# A minibinder against a GIY-YIG domain-containing protein

The starting design was a 71-residue minibinder that laid its second helix and a short strand against its target, a GIY-YIG domain-containing protein. Every structure here, like every gain, loss or tie, was computed rather than measured.

Target: MGWVYILECSDATLYVGSTSALAQRFEQHQRGEGAAYTRRRLPVRLIWCARFDRISEAFAFEKKVQGWSRAKKLALIEGRYDSGLWARGVKPSRMHIRTDHLPTITPW

Starting design: DAAVERRVNEMLTNGAYRREVQLHIIKFLDEEAAAGPGKPLIWSPEPNPELFARFLPYFKREIKKELEAQQ

Modelled complex:
């Protein structure tokens, strides 16, 4: 089992990573022990993650997303992406991502 | 427990707790992923009522533990 995740850095840039242990990895980033990129751009916050059945699938998707434009990454985060494209390289096909929504309620 | 409810409501509505709440969310997501084989799980900051309904009992339990440890 593995995660692909996207962090928003302090300069508003996006960092894409993969891990088998999301909480541990996020804490590493916040402590400045994660990656050189995020260490120079603290604090970070989690703005997207998805679970994969295998870490190899998470890694493959991570590499794909790292090559995407900022606009395409933001479309993924906002659920504006076709689930068919989601499933092509990694098989997260059990999930549907909606494109419309309202962000004004904050329980989180 | 009224103390737990008040603390949870304050943390969820006061932006000063945003980082602490996010860490609880992330830990919840890890536990959800580990507990259920093959369950799809995608998270974003946009509201998701079904995921929030699962998170809230978890968060109340965690806050209750934290309040009890302070005694």
């Amino acid at each position: 089992m593995g995660w692909v995740y996207i962090l928003e850095c302090s300069d508003a840039t996006l960092y894409v990573g993969s891990t088998s242990a999301l909480a541990q990895r996020f804490e590493q980033h916040q402590r400045g022990e994660g990656a050189a990129y995020t260490r120079r751009r603290l604090p970070v916050r989690l703005i997207w993650c998805a679970r994969f059945d295998r870490i190899s699938e998470a890694f493959a998707f991570e590499k794909k997303v790292q090559g995407w434009s900022r606009a395409k990454k933001l479309a993924l985060i906002e659920g504006r992406y076709d689930s068919g494209l989601w499933a092509r390289g990694v098989k997260p096909s059990r999930m549907h991502i909606r494109t419309d929504h309202l962000p004004t309620i904050t329980p989180w | 427990d009224a103390a737990v409810e008040r603390r949870v409501n304050e943390m969820l509505t006061n932006g000063a707790y945003r980082r602490e709440v996010q860490l609880h969310i992330i830990k919840f997501l890890d536990e959800e992923a580990a507990a259920g084989p093959g369950k799809p799980l995608i998270w974003s900051p946009e509201p998701n009522p079904e995921l929030f309904a699962r998170f809230l009992p978890y968060f109340k339990r965690e806050i209750k533990k934290e309040l009890e440890a302070q005694q």

Along the binder's second helix, Q22 hydrogen-bonded to the backbone of target L46, I26 lay against a largely nonpolar patch around target L22, and L29, D30 and A33 gathered around target W3. In the binder's strand, L41 and W43 paired backbone to backbone with target R51 and C49.

## 1. L29M

Binder L29, in the second helix, rested on target W3. With methionine there, predicted engagement with the target faded sharply.

The variant could not be placed reliably. A flexible, unbranched chain may have fitted the tryptophan ring less well than leucine did.

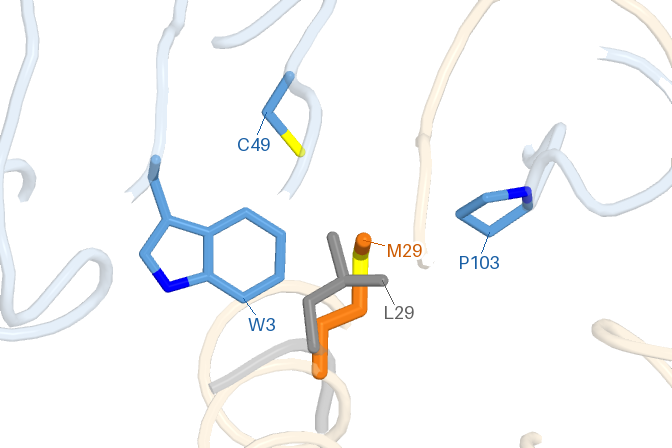
L29M, with the old side chain gray, the new one orange, and target W3, C49 and P103 blue. Only one of the repeated predictions is pictured each time, with dashes for its possible hydrogen bonds; the discussion ignores those that don't recur across predictions.

## 2. I26A

Binder I26, one turn earlier, touched target L22, A23, F26 and L46. By the model's reckoning, I26A was a far stronger binder, and it became the running best.

Alanine kept only target L22 and A23, but binder Q22 now reached target F26, and binder R19 reached target Q30. The smaller side chain probably let the helix settle better, outweighing the loss of binder K27's salt bridge to target E27 and binder K39's backbone hydrogen bond to target R51.

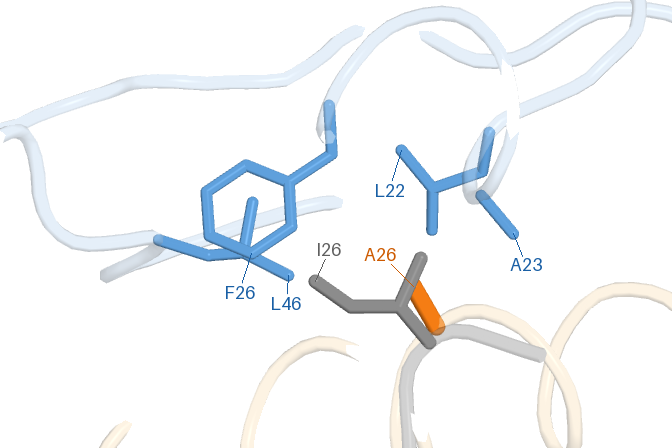
I26A among target L22, A23, F26 and L46.

## 3. K39I

Binder K39, in the loop before the strand, only grazed target R51. K39I was predicted to disfavor complex formation and was dropped.

Isoleucine grazed the same arginine, while the binder shifted and its F52 met target W108. These contacts did not explain the decline.

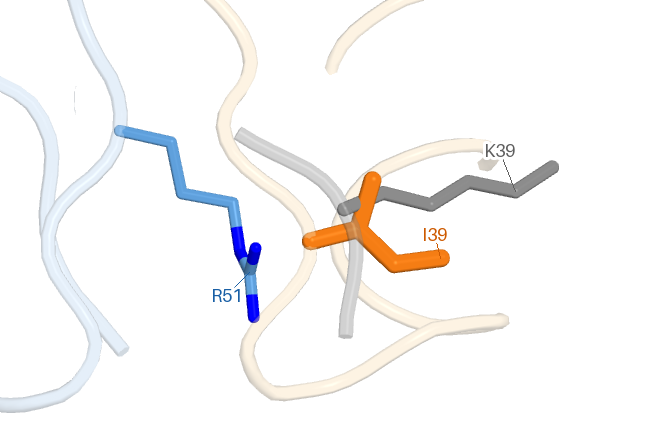
K39I near target R51, with the old binder laid onto the new pose.

## 4. L29E

Binder L29 now lay against both W3 and L22 of the target. The computed verdict on L29E was a large setback.

No dependable arrangement of the complex emerged. A carboxylate would presumably pay heavily for shedding water against these nonpolar side chains.

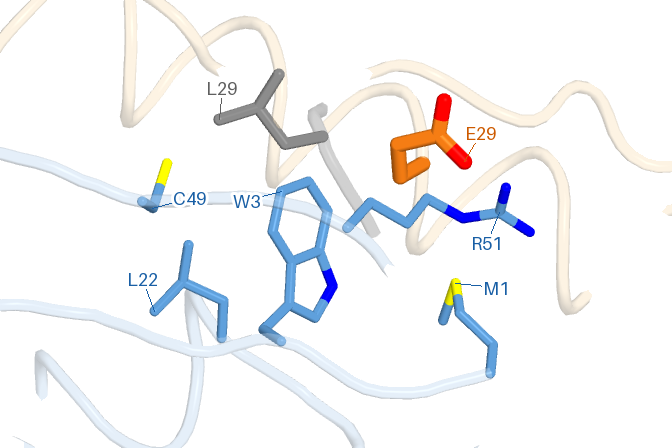
L29E with target W3, L22 and their neighbors.

## 5. W43F

Binder W43 leaned on target L46 and I47 while its backbone paired with target C49. The W43F variant's modelled engagement fell steeply.

Its position on the target was uncertain. An aromatic ring alone was apparently insufficient, suggesting that the indole's size or shape mattered.

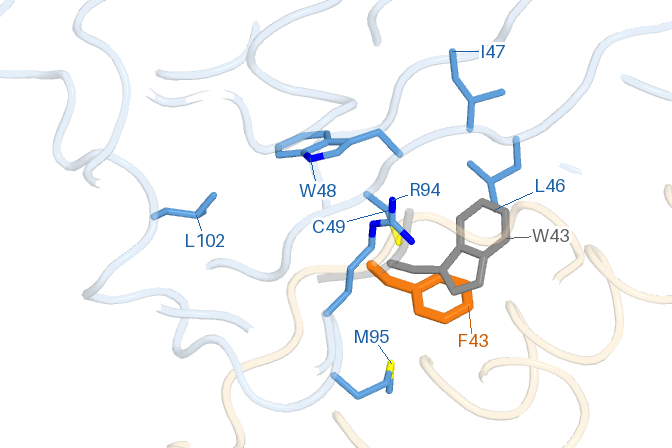
W43F beside target L46, I47, W48 and C49.

## 6. K27L

Binder K27, in the second helix, touched target A23. The model rated K27L a far weaker binder than the running best.

Again there was no trustworthy placement. The salt bridge had already gone in step 2, so its loss was not the cause, though a looser attraction to target E27 may still have counted.

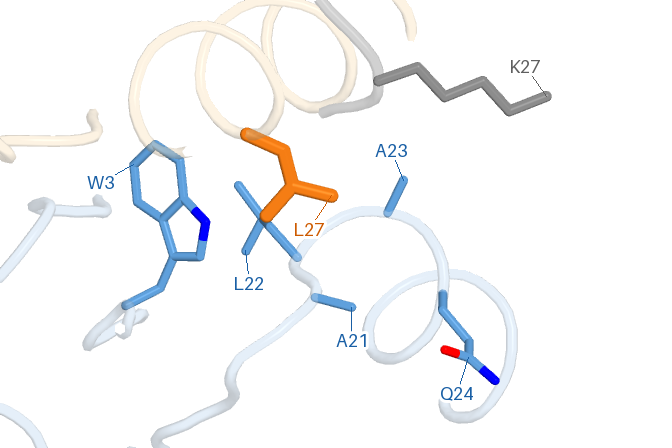
K27L laid onto the earlier design's pose, near target L22, A23 and Q24.

## 7. Q22Y

Binder Q22 contacted target F26, R45 and L46 and hydrogen-bonded to that leucine's backbone. Q22Y was predicted to disfavor complex formation strongly.

In a shifted pose, tyrosine touched target F26, R45 and W108 but lost L46 entirely. Binder K39 regained its bond to target R51, which apparently could not replace the anchoring by glutamine's amide.

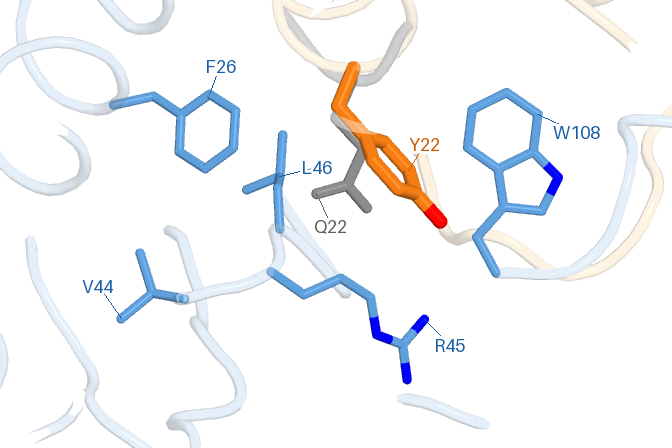
Q22Y with target F26, R45, L46 and W108.

## 8. L51N

Binder L51, in the third helix, had no persistent contact with the target. In sum, L51N was a predicted setback.

Asparagine made none either, yet the binder moved. The effect was perhaps indirect, since asparagine supports helices and hydrophobic packing less well than leucine.

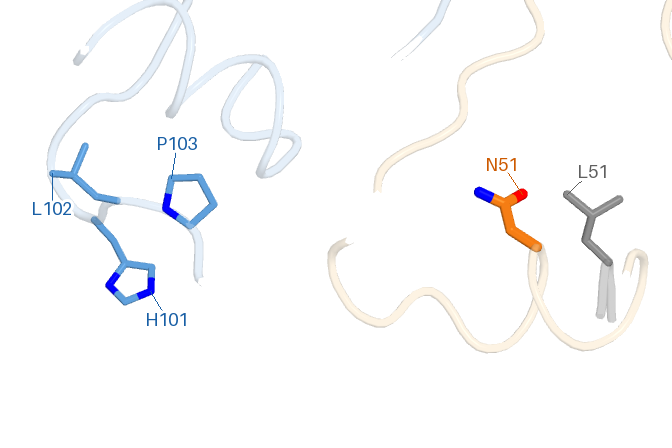
L51N with target H101, L102 and P103.

## 9. W43V

Valine replaced binder W43, the strand residue lying on target L46 and I47. Expected engagement with the target weakened greatly.

Valine touched target C49 and kept the backbone bond to it, but lost the other two contacts as the binder shifted. As with phenylalanine, a smaller hydrophobic group seemed unable to stand in for the indole.

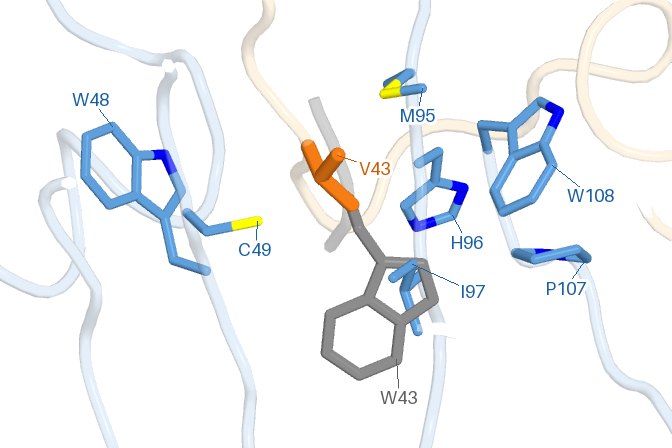
W43V with target W48, C49 and W108.

## 10. A33M

Binder A33, late in the second helix, nestled among target M1, W3 and R51. By the model's estimate, A33M bound far more weakly than the running best.

Methionine only brushed target R51, and the binder repositioned, bringing its F52 and F55 onto target W108. The longer side chain probably did not fit alanine's niche.

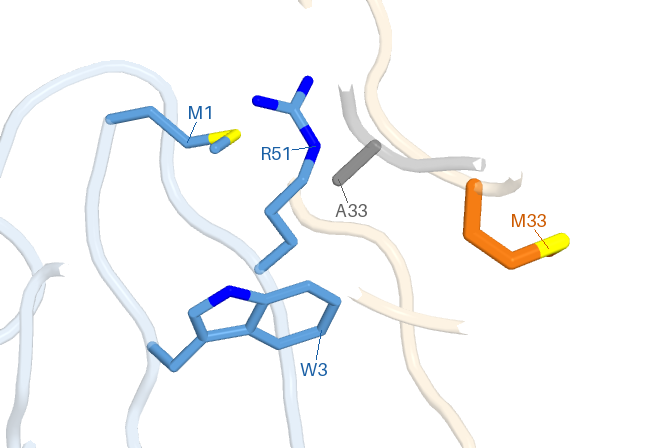
A33M with target M1, W3 and R51.

## 11. R19S

Binder R19, early in the second helix, lay against target Q30. R19S was predicted to favor complex formation, and it joined I26A in the running best.

The contact with target Q30 became a backbone hydrogen bond, and an adjusted pose put binder F52 on target W108. Removing the long arginine may have allowed a closer approach.

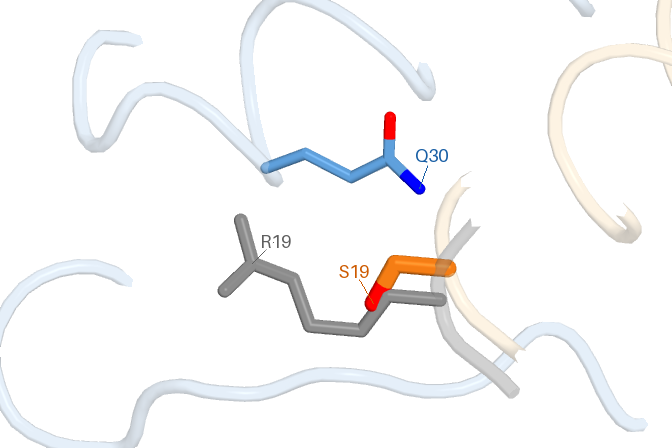
R19S beside target Q30.

## 12. L41K

Binder L41 touched target W3 and paired its backbone with target R51. L41K came out as a computed setback.

Lysine merely skimmed target R51 and D53. The binder shifted, losing backbone hydrogen bonds from its A33 and G36 to target R51 and from its G38 to target D53. Leucine's hold on the tryptophan probably steadied this whole turn.

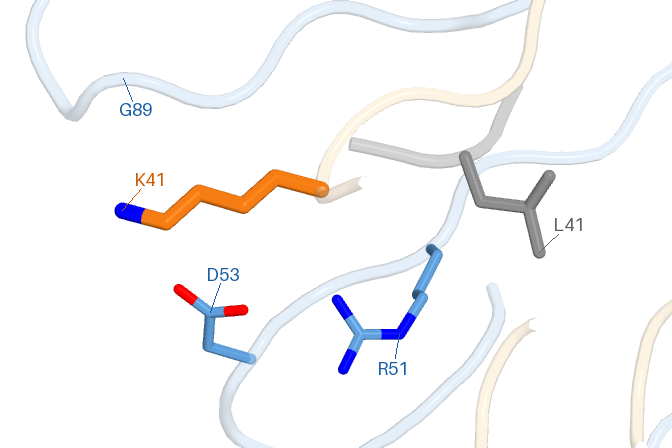
L41K near target R51 and D53, with the old binder laid onto the new pose.

## 13. L29K + A33D

Binder L29 touched target W3 and L22, while binder A33 touched target M1, W3 and R51. With both substitutions, predicted engagement dropped sharply.

The model found no convincing placement. Two charges beside target W3 were plausibly costly, but their effects could not be separated.

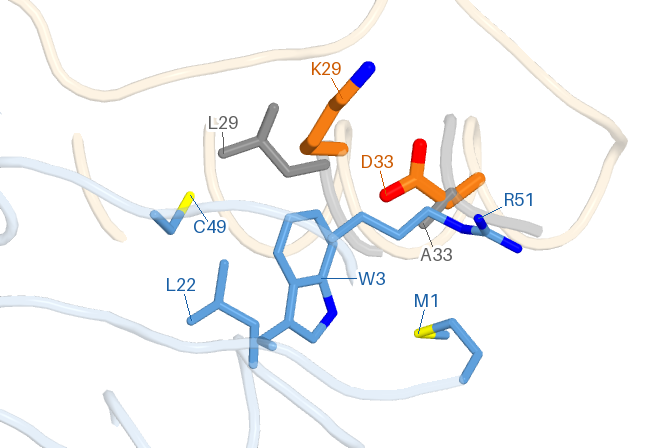
L29K + A33D laid onto the earlier design's pose, near target M1, W3, L22 and R51.

## 14. A33Y + I42M

Binder A33 sat in its niche by target W3, and binder I42, in the strand, contacted target W48, Y81 and W86. The model judged the double variant a far weaker binder than the running best.

Tyrosine still touched target W3 and R51, but methionine found no lasting partner. The binder shifted, its S19 and G36 lost their hydrogen bonds, and its L41 left target W3. Crowding at 33, lost packing at 42, or both could have been responsible.

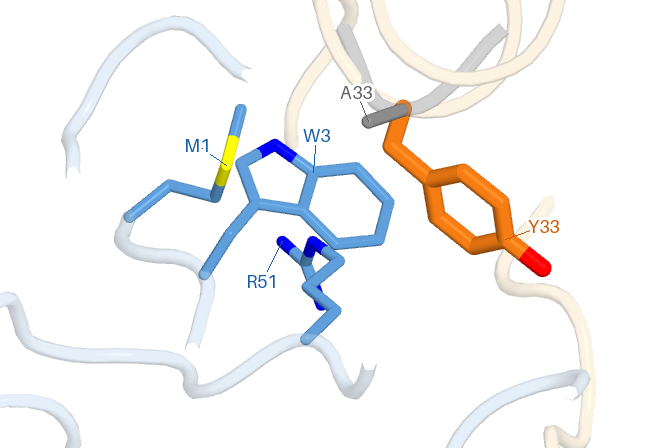
A33Y with target M1, W3 and R51.

## 15. R18I

Binder R18, in the second helix, touched target R45, placing two positive charges close together. R18I was predicted to leave complex formation essentially unaffected and was not kept.

Isoleucine contacted target R45 and I105. The repulsion it removed was perhaps minor, as is common between solvent-exposed arginines.

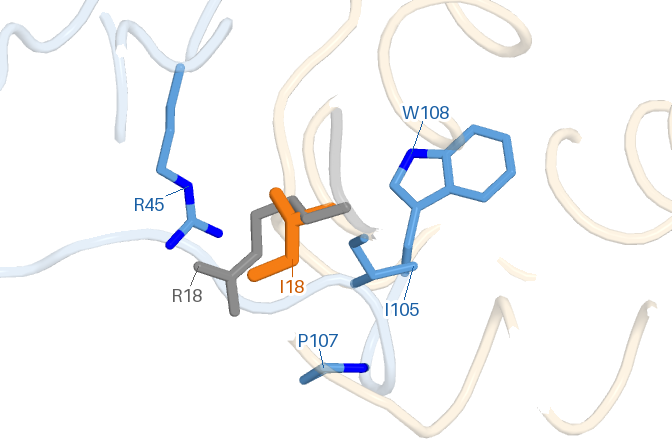
R18I with target R45 and I105.

## 16. N48S + F52M

Binder N48, in a loop, had no consistent target contact, while binder F52, in the third helix, lay on target W108. Together, N48S + F52M amounted to a predicted improvement, and both were kept.

Serine also lacked a steady partner, and methionine retained target W108. Binder P45 gained target I77, while binder W43 gave up its packing against target L46, I47 and C49. The segment may have settled more comfortably, but neither substitution could be credited alone.

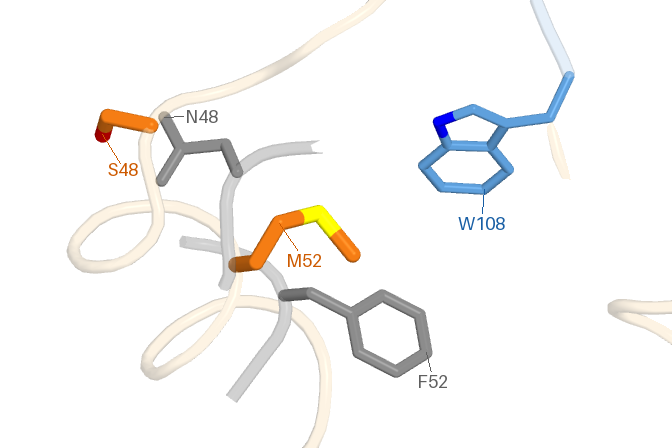
N48S + F52M with target W108.

## What this target wants from a binder

The best design overall carried R19S + I26A + N48S + F52M. It was predicted to be far better than the start, with a confidently modelled interface.

Final design: DAAVERRVNEMLTNGAYRSEVQLHIAKFLDEEAAAGPGKPLIWSPEPSPELMARFLPYFKREIKKELEAQQ

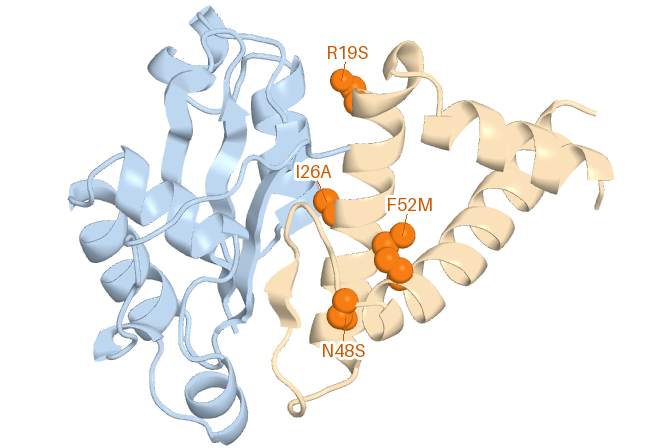
The final complex, with the target pale blue, the binder pale orange, and side chains differing from the start as orange spheres.

The predictions favored a close, nonpolar fit around target W3, with leucine at binder positions 29 and 41 and alanine at 33. Earlier in the second helix, they preferred small residues at 19 and 26, lysine at 27, and glutamine at 22 to bond with the backbone of target L46. Binder D30 hydrogen-bonded to target W3, L22 and A23, though it was never varied.

They also favored a strand paired with target C49 and R51, with tryptophan at binder position 43. In the final design, that tryptophan joined binder L12, V21, I25 and M52 around target W108, while binder I42 lay against target W48, Y81 and W86.

The predictions argued against new charges or extra bulk beside target W3, a smaller side chain at binder position 43, and tyrosine at 22. Even binder K39 and L51, with little or no target contact, fared better than the replacements tried.